The target is a DUF4145 domain-containing protein from Actinomycetes, possibly a single domain of the full protein. Its binding site combines a helical surface with a neighbouring loop rich in tyrosine, proline and aspartate.

Target sequence: MMLRGRHVEQDGPMVLRGVRETSYYYPPYDYDCPSAPQLHARLSVTEDLIVAWNFGEIAPEVLLEELHTACELVLEELVNKRAKKLSFAQLIAAAAEAGLFHGAHDSEPSTTELLEDLKDLRKNVRHRAAEGARPWLEKRWEHVSVCLERLVRHVNEQNSQSPVTPR

The starting design is a 64-residue minibinder with three helices: EKRENRALYERLVEYLEENARDLEEMEEAFVEFLEENVGGDPDAPGMLSFLFSRYYREARRALQ

Co-folded model of the target and the binder:
């Protein structure tokens, strides 16, 4: 079912018309990923923490670490077909080269910039330089949420190419 | 403070329960709520959209 507010996440209107710097996302985010059960279970935790963040119930470093973990796991599912572990930076590069970030060319930040910022901020938190995490998350939590949903949609598309779902 | 976000979401849920009987009406009611209740706060629509998506998906599963 297509929602009336579908696909306006980049520059959707504040009152459902016009162009804005912030994105609206009216269609349901859909993080369901039943064909990848471990990823699906993790994304449920990610959603709970985004809700807790929006209610002021968790510290920014808690959400930052969760978003990094979720993005890393989704990127691994999409691009890492080898037994060898890739770094988060390598996963970002591989996904960009595979064209998985298209559709974000009109938005700022780009998906690559967004994920590189996430990587750098998580590294800073580990070195007790966490003061940048809160203002970044206040500005970007929605951009990461939209990015994550787009990547999950790609996972679901890859898995739907299998003609038989083992059960 | 983000304490106001919880109260705003609770009002959305009450509105949806009073004004929507199926998924299509739920989407329409969400848009109406945004138009009536989210003047002047550029961050509220994104937050409510995320929270609505969870509510909507739970409702969709309950109808299956």
């Amino acid at each position: 079912m297509m929602l009336r507010g579908r696909h306006v996440e980049q520059d959707g209107p504040m009152v459902l018309r016009g162009v804005r710097e912030t994105s609206y996302y009216y269609p349901p985010y859909d993080y369901d990923c039943p064909s990848a059960p471990q990823l699906h279970a993790r994304l449920s935790v990610t959603e709970d923490l985004i809700v807790a963040w929006n209610f002021g119930e968790i510290a920014p470093e808690v959400l930052l670490e969760e978003l990094h973990t979720a993005c890393e796991l989704v990127l691994e599912e999409l691009v890492n077909k080898r037994a060898k572990k890739l770094s988060f930076a390598q996963l970002i590069a591989a996904a960009a080269e595979a064209g998985l970030f298209h559709g974000a060319h009109d938005s700022e930040p780009s998906t690559t910039e967004l994920l590189e910022d996430l990587k750098d901020l998580r590294k800073n938190v580990r070195h007790r330089a966490a003061e940048g995490a809160r203002p970044w998350l206040e500005k970007r939590w929605e951009h990461v949420s939209v990015c994550l949903e787009r990547l999950v949609r790609h996972v679901n598309e890859q898995n739907s190419q299998s003609p038989v779902t083992p059960r | 403070e983000k304490r106001e976000n919880r109260a705003l979401y609770e009002r959305l849920v009450e509105y949806l329960e009073e004004n929507a009987r199926d998924l299509e009406e739920m989407e329409e009611a969400f848009v109406e709520f945004l138009e009536e209740n989210v003047g002047g706060d550029p961050d509220a629509p994104g937050m409510l959209s995320f929270l609505f998506s969870r509510y909507y998906r739970e409702a969709r599963r309950a109808l299956q």

Every structure and outcome here comes from a computational prediction, and no binding has been measured. Each variant is built from the running best and compared with it.

## Variant 1: Leucine at 50

What does F50→L do in binder helix 3?

Result: A large predicted loss. The binder's F50 sits among target Y29, Y31, E47, I50, V51, W141 and S145. Leucine keeps only Y29 and I50, and the binder repositions. The smaller side chain probably underfills this pocket.

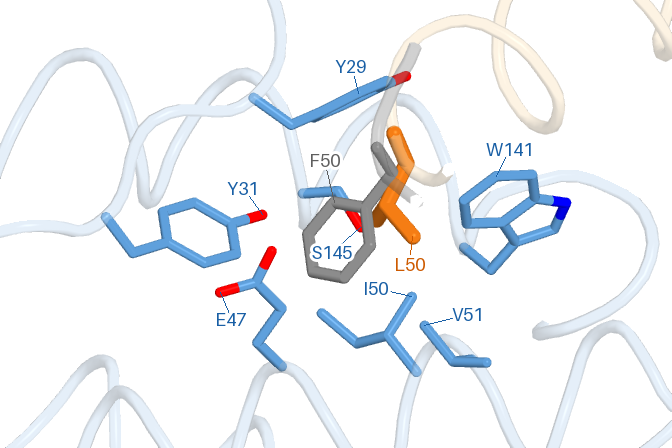
F50→L beside target Y29, Y31, I50 and W141, with the old side chain gray, the new one orange and target residues blue. The close-ups each come from a single predicted structure, whose polar contacts are dashed; some don't hold up in repeat predictions, and the text doesn't count them.

## Variant 2: Positions 5 and 51

How does the binder fare with N5→L/L51→Y, in helices 1 and 3?

Result: The predicted loss is large. Leucine 5 touches target N54 and F55 but cannot make asparagine's hydrogen bond to the N54 backbone. Tyrosine 51 still meets target V51 and F55, though the binder moves. The missing bond, the added bulk or both could be responsible.

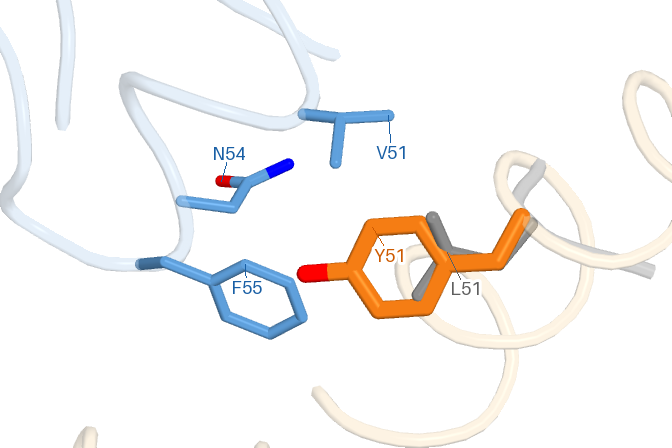
L51→Y with target V51, N54 and F55.

## Variant 3: Tryptophan at 46

What follows from G46→W in helix 3?

Result: A predicted loss. Glycine only grazes target W141 and E142. Tryptophan rests against E142, but the binder settles differently and its Y56 leaves target P28, suggesting that the bulky ring is hard to accommodate.

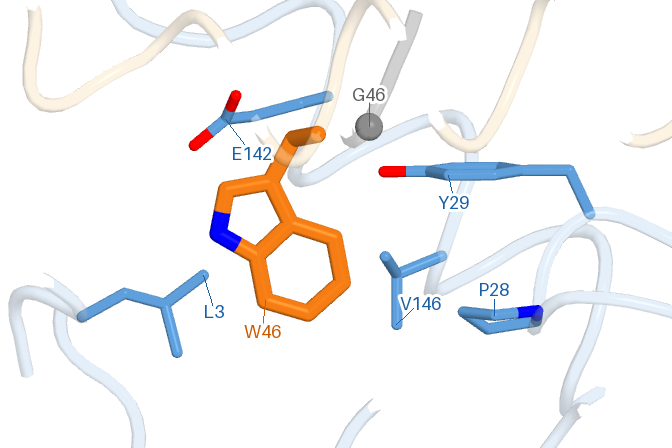
G46→W with target P28, Y29 and E142.

## Variant 4: Positions 50 and 54

What happens with F50→E/R54→F, both in helix 3?

Result: This brings a large predicted loss. The binder cannot be placed reliably, so its new contacts are unknown. Glutamate replaces the ring that fills a largely hydrophobic pocket, and phenylalanine cannot form R54's salt bridge to target D48. Either could be costly.

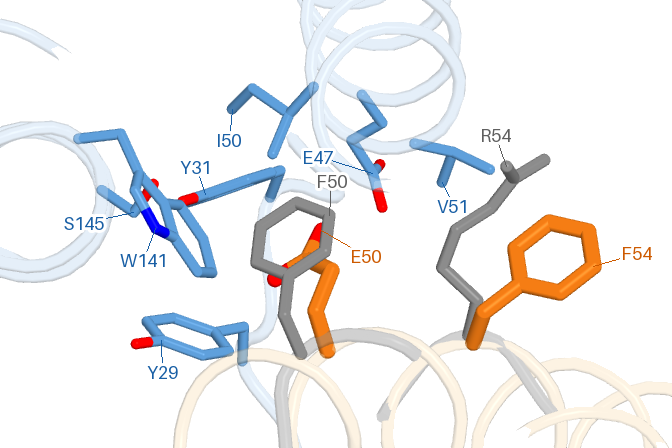
F50→E/R54→F laid onto the earlier design's pose, with target Y29, E47, V51 and W141.

## Variant 5: Isoleucine at 28

What is the effect of E28→I in helix 2?

Result: The prediction is essentially unchanged. Neither the charged side chain nor its hydrophobic replacement makes consistent contact with the target.

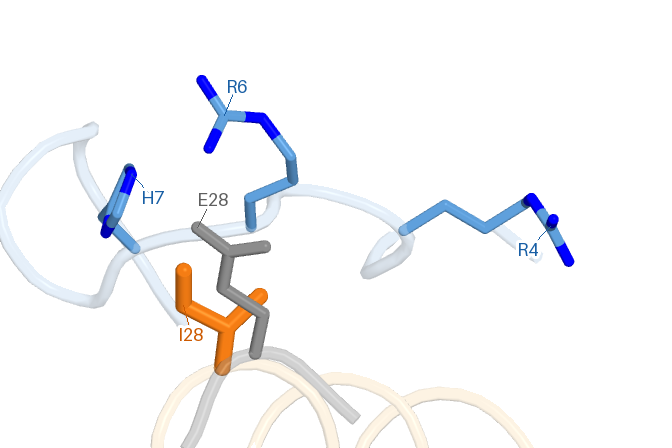
E28→I with target R4, R6 and H7.

## Variant 6: Positions 9 and 50

How does Y9→W/F50→Y, in helices 1 and 3, compare?

Result: There is no clear predicted gain or loss. Tryptophan 9 lies against target F55, as tyrosine did. Tyrosine 50 gives up target E47 and V51 but keeps Y29, Y31, I50, W141 and S145. Retaining an aromatic ring seems to preserve enough of the fit. The starting design remains the running best.

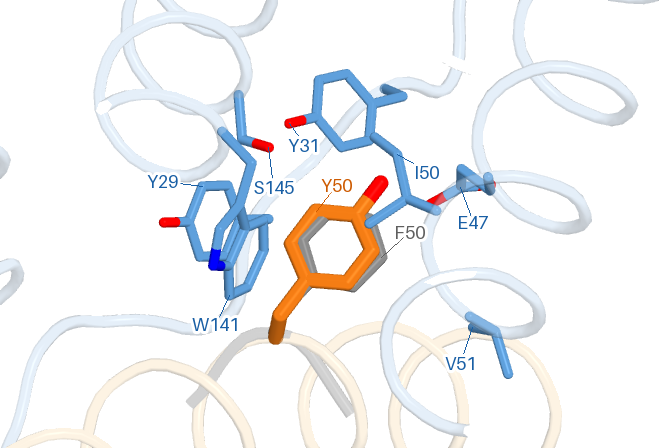
F50→Y with target Y29, Y31, I50, W141 and S145.

## Variant 7: Positions 51 and 56

What comes of L51→T/Y56→M in helix 3?

Result: The pair gives a predicted loss. Leucine 51 meets target V51 and F55, whereas threonine here only brushes V51. Methionine 56 loses tyrosine's contacts with target L3 and P28, and the binder moves. Both positions lose packing, so the cost cannot be assigned to one.

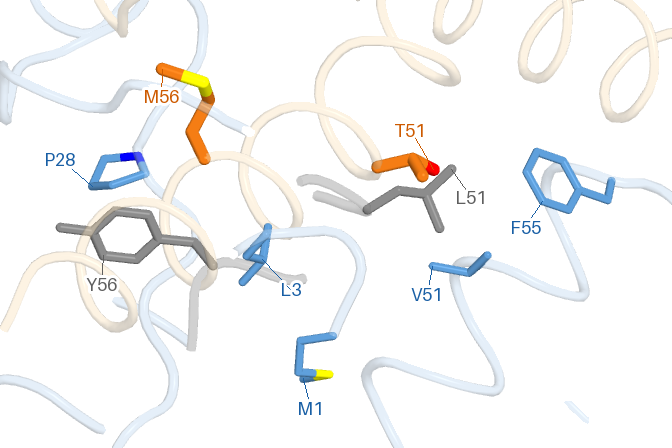
L51→T/Y56→M with target L3, P28, V51 and F55.

## Variant 8: Positions 49 and 51

What does S49→N/L51→T do in helix 3?

Result: A predicted gain, making this the running best. Asparagine 49 touches target Y26 where serine touched Y25, and its longer polar side chain may suit that loop. Threonine 51 now keeps leucine's contacts with target V51 and F55. Threonine can therefore be accommodated, though neither substitution can take the credit alone.

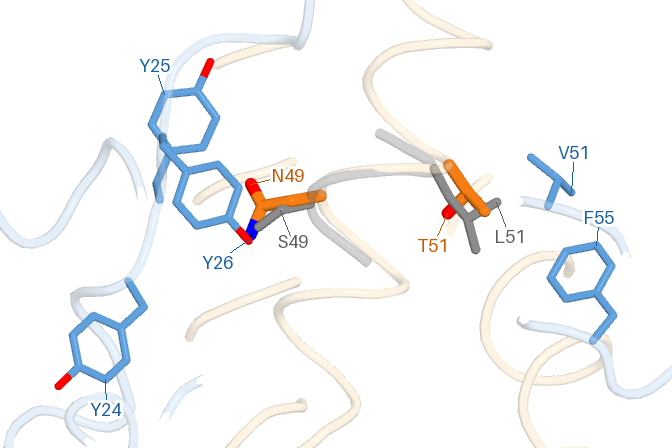
S49→N/L51→T with target Y25, Y26, V51 and F55.

## Variant 9: Leucine at 50, new background

How does F50→L fare in the binder carrying N49 and T51?

Result: Again the predicted loss is large. Phenylalanine still occupies the pocket around target Y29, Y31 and W141, but with leucine no dependable binding arrangement emerges. The need for the ring appears to persist in this background.

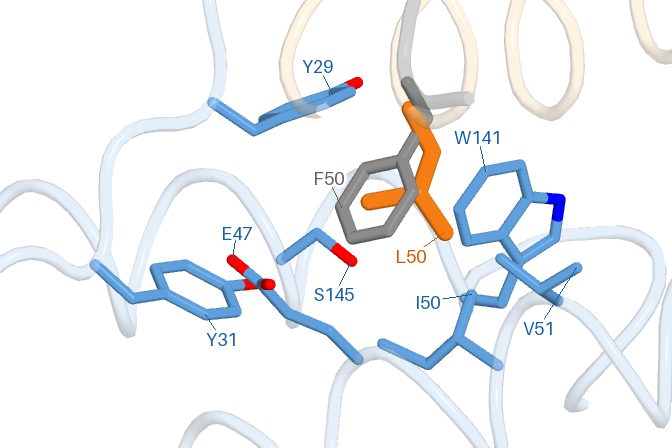
F50→L with target Y29, Y31, I50 and W141.

## Variant 10: Leucine at 45

What follows from P45→L in helix 3?

Result: It yields a predicted gain and joins N49 and T51 in the running best. Proline only skims target Y26, and leucine has no lasting target contact, so the contacts do not explain the gain. Removing proline's backbone constraint might help this part of the helix settle.

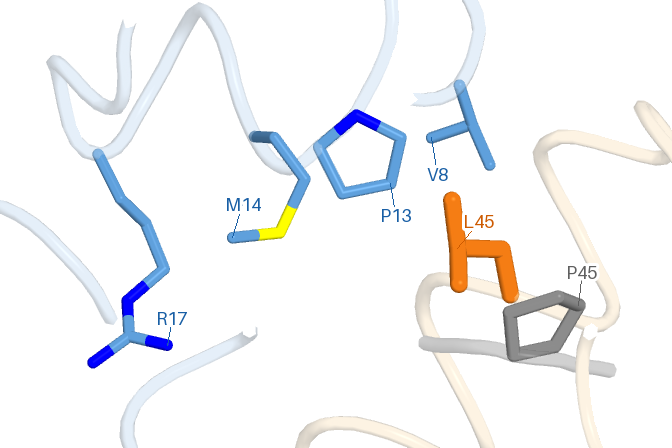
P45→L with target V8, P13, M14 and R17.

## Variant 11: Isoleucine at 45

What happens with L45→I at the same position?

Result: The two designs are predicted to be about level. Neither side chain consistently reaches the target. The binder's E27 loses a hydrogen bond to target Y25 without evident cost, and L45 stays.

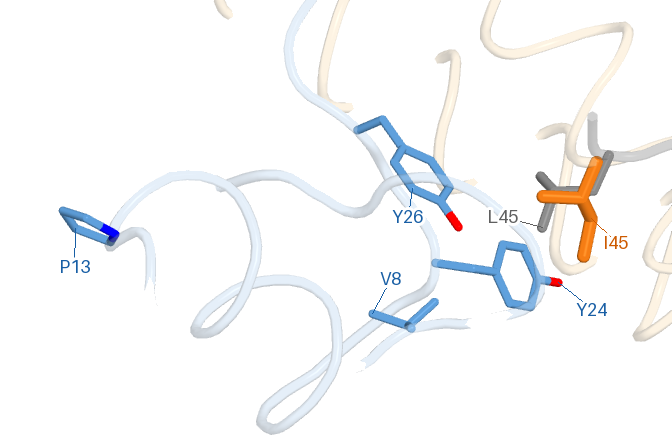
L45→I with target V8, P13, Y24 and Y26.

## Variant 12: Isoleucine at 50

What is the effect of F50→I in helix 3?

Result: A large loss is predicted. Isoleucine keeps target Y29, Y31, I50 and W141 but loses E47, V51 and S145. Tyrosine also gave up E47 and V51 with no clear penalty, so the likely difference is a broad, flat ring that fills the space among the target's aromatic side chains.

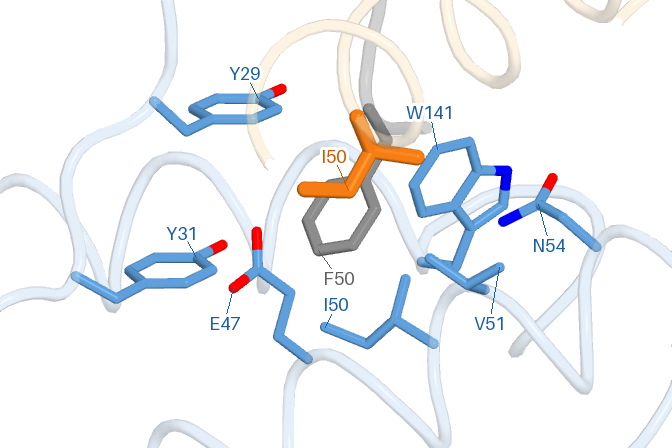
F50→I with target Y29, Y31, I50 and W141.

## Variant 13: Glycine at 31

How does V31→G in helix 2 compare?

Result: Little changes in the prediction. Glycine loses valine's contact with target Y25, and the binder's R57 no longer lies against target D30. These particular contacts seem dispensable, though the running best keeps V31.

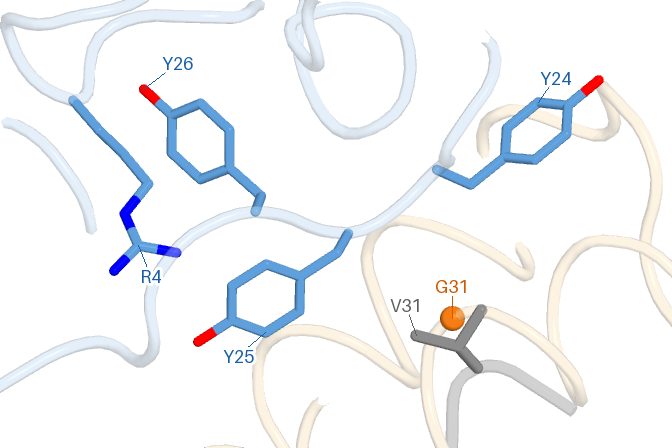
V31→G with target Y24, Y25 and Y26.

## Variant 14: Positions 31 and 45

What comes of combining V31→G/L45→I?

Result: Together they give neither a predicted gain nor a loss. Glycine 31 gives up target Y25 and only grazes Y24, while isoleucine 45 now reaches target Y26. The outcome matches that of each substitution alone, and neither is kept.

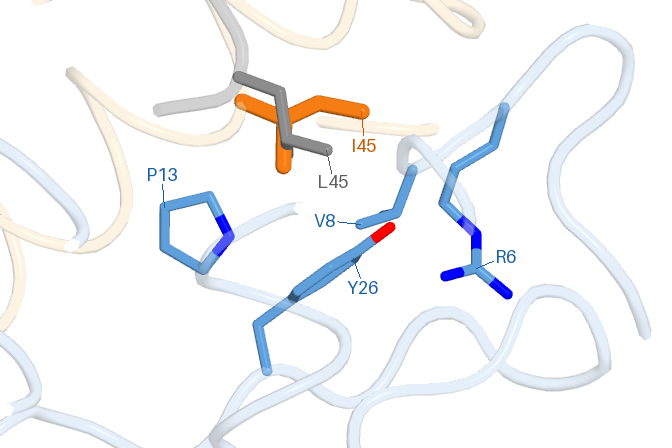
L45→I with target V8, P13 and Y26.

## Variant 15: Positions 43 and 63

What does D43→A/L63→A do, at opposite ends of helix 3?

Result: The predicted standing is much the same. Neither position engages the target consistently before or after, which probably explains why trimming both side chains matters so little.

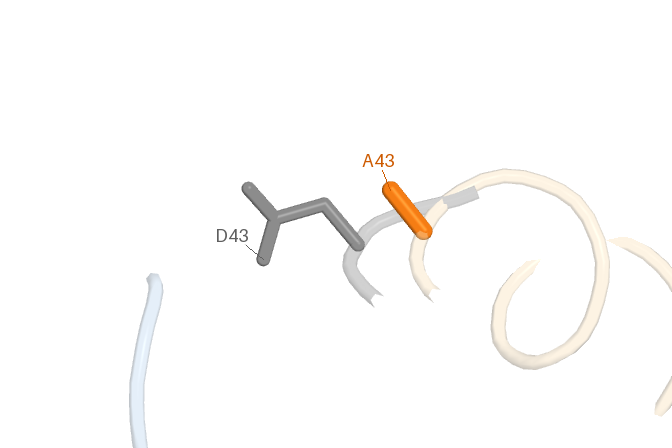
D43→A, with no target residue near enough to draw.

## Variant 16: Isoleucine at 28, new background

How does E28→I fare alongside L45, N49 and T51?

Result: It is again neutral in the prediction. Position 28 still makes no regular target contact. A salt bridge appears between binder K2 and target E138, but brings no clear gain.

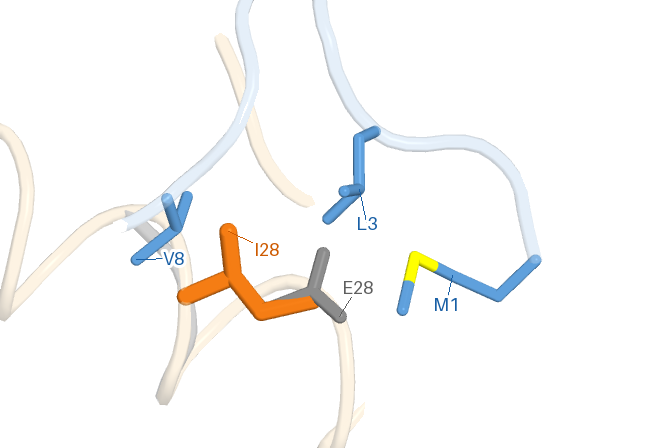
E28→I with the old binder laid onto the new pose, showing target M1, L3 and V8.

## Variant 17: Alanine at 18

What follows from E18→A in helix 1?

Result: No appreciable change is predicted. Both glutamate and alanine stay out of the interface, so removing the charge takes away no target interaction.

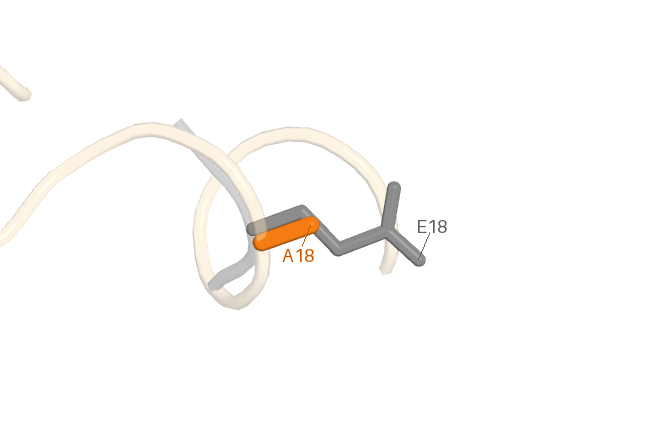
E18→A, with no target residue close enough to appear.

## Variant 18: Serine at 49, phenylalanine at 51

What happens with N49→S/T51→F in helix 3?

Result: The outcome is a large predicted loss. Asparagine 49, which in the running best lightly touches target M14, R17, Y26, P27 and Y29, gives way to a serine against Y25. Phenylalanine 51 adds target N54 to threonine's V51 and F55. However, the binder moves, its K2 leaves target W53, and its E27 loses target Y25. As with tyrosine in variant 2, a ring at 51 may crowd the interface, but neither is tested alone.

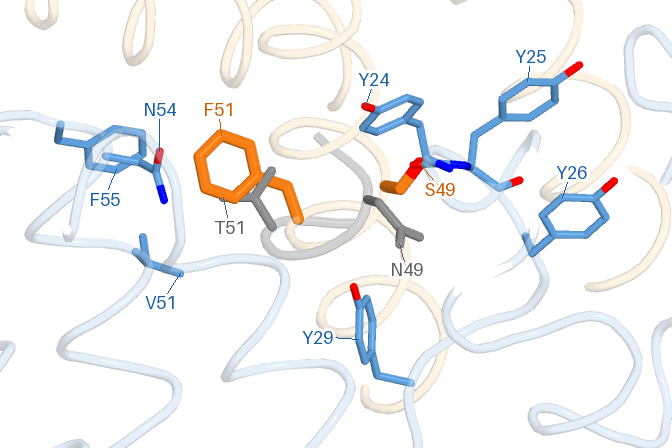
N49→S/T51→F with target Y25, Y26, V51, N54 and F55.

## The final design

The best design overall is variant 10, carrying P45→L/S49→N/L51→T. It shows a predicted gain over the start, and its interface is modelled with confidence.

Final sequence: EKRENRALYERLVEYLEENARDLEEMEEAFVEFLEENVGGDPDALGMLNFTFSRYYREARRALQ

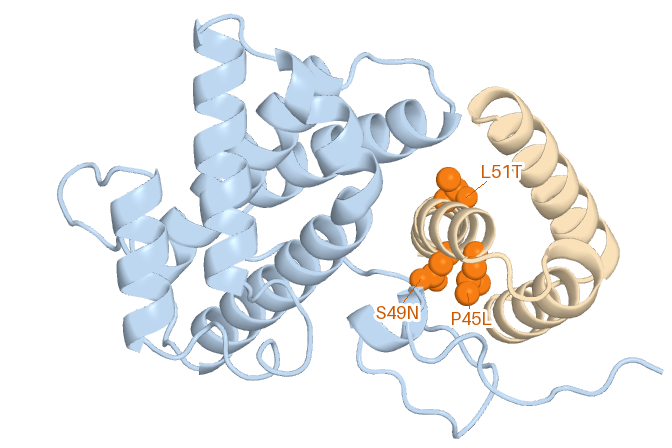
The final complex, with the target pale blue, the binder pale orange and side chains that differ from the start as orange spheres.

## What this target wants

The predictions most clearly favor an aromatic ring at binder position 50, in the pocket lined by target Y29, Y31, I50 and W141. Phenylalanine fits, and tyrosine is tolerated when paired with W9. Leucine and isoleucine bring large predicted losses, as does the variant containing glutamate.

Around that anchor, the predictions favor modest size. Glycine does better than tryptophan at binder position 46. The N49/T51 pair is preferred, with T51 against target V51 and F55, while both variants with a ring at 51 fare much worse. At 45, leucine is favored over proline and isoleucine does about as well, perhaps for reasons of backbone shape.

Further along helix 3, the modelled interface uses positive charge against an acidic patch: binder R54 pairs with target D48, R57 with D32 and E47, R60 with D30 and D32, and R61 with D32. Binder Y56 lies against target P28. In helix 1, N5 hydrogen-bonds to the backbone of target N54, R6 pairs with target E57, and Y9 meets target F55. These are sensible to preserve, although none is tested alone.

The substitutions tried at binder positions 18, 28, 31, 43 and 63 make little predicted difference. The main things to avoid are losing the ring at 50 and adding bulk at 46 or, probably, 51.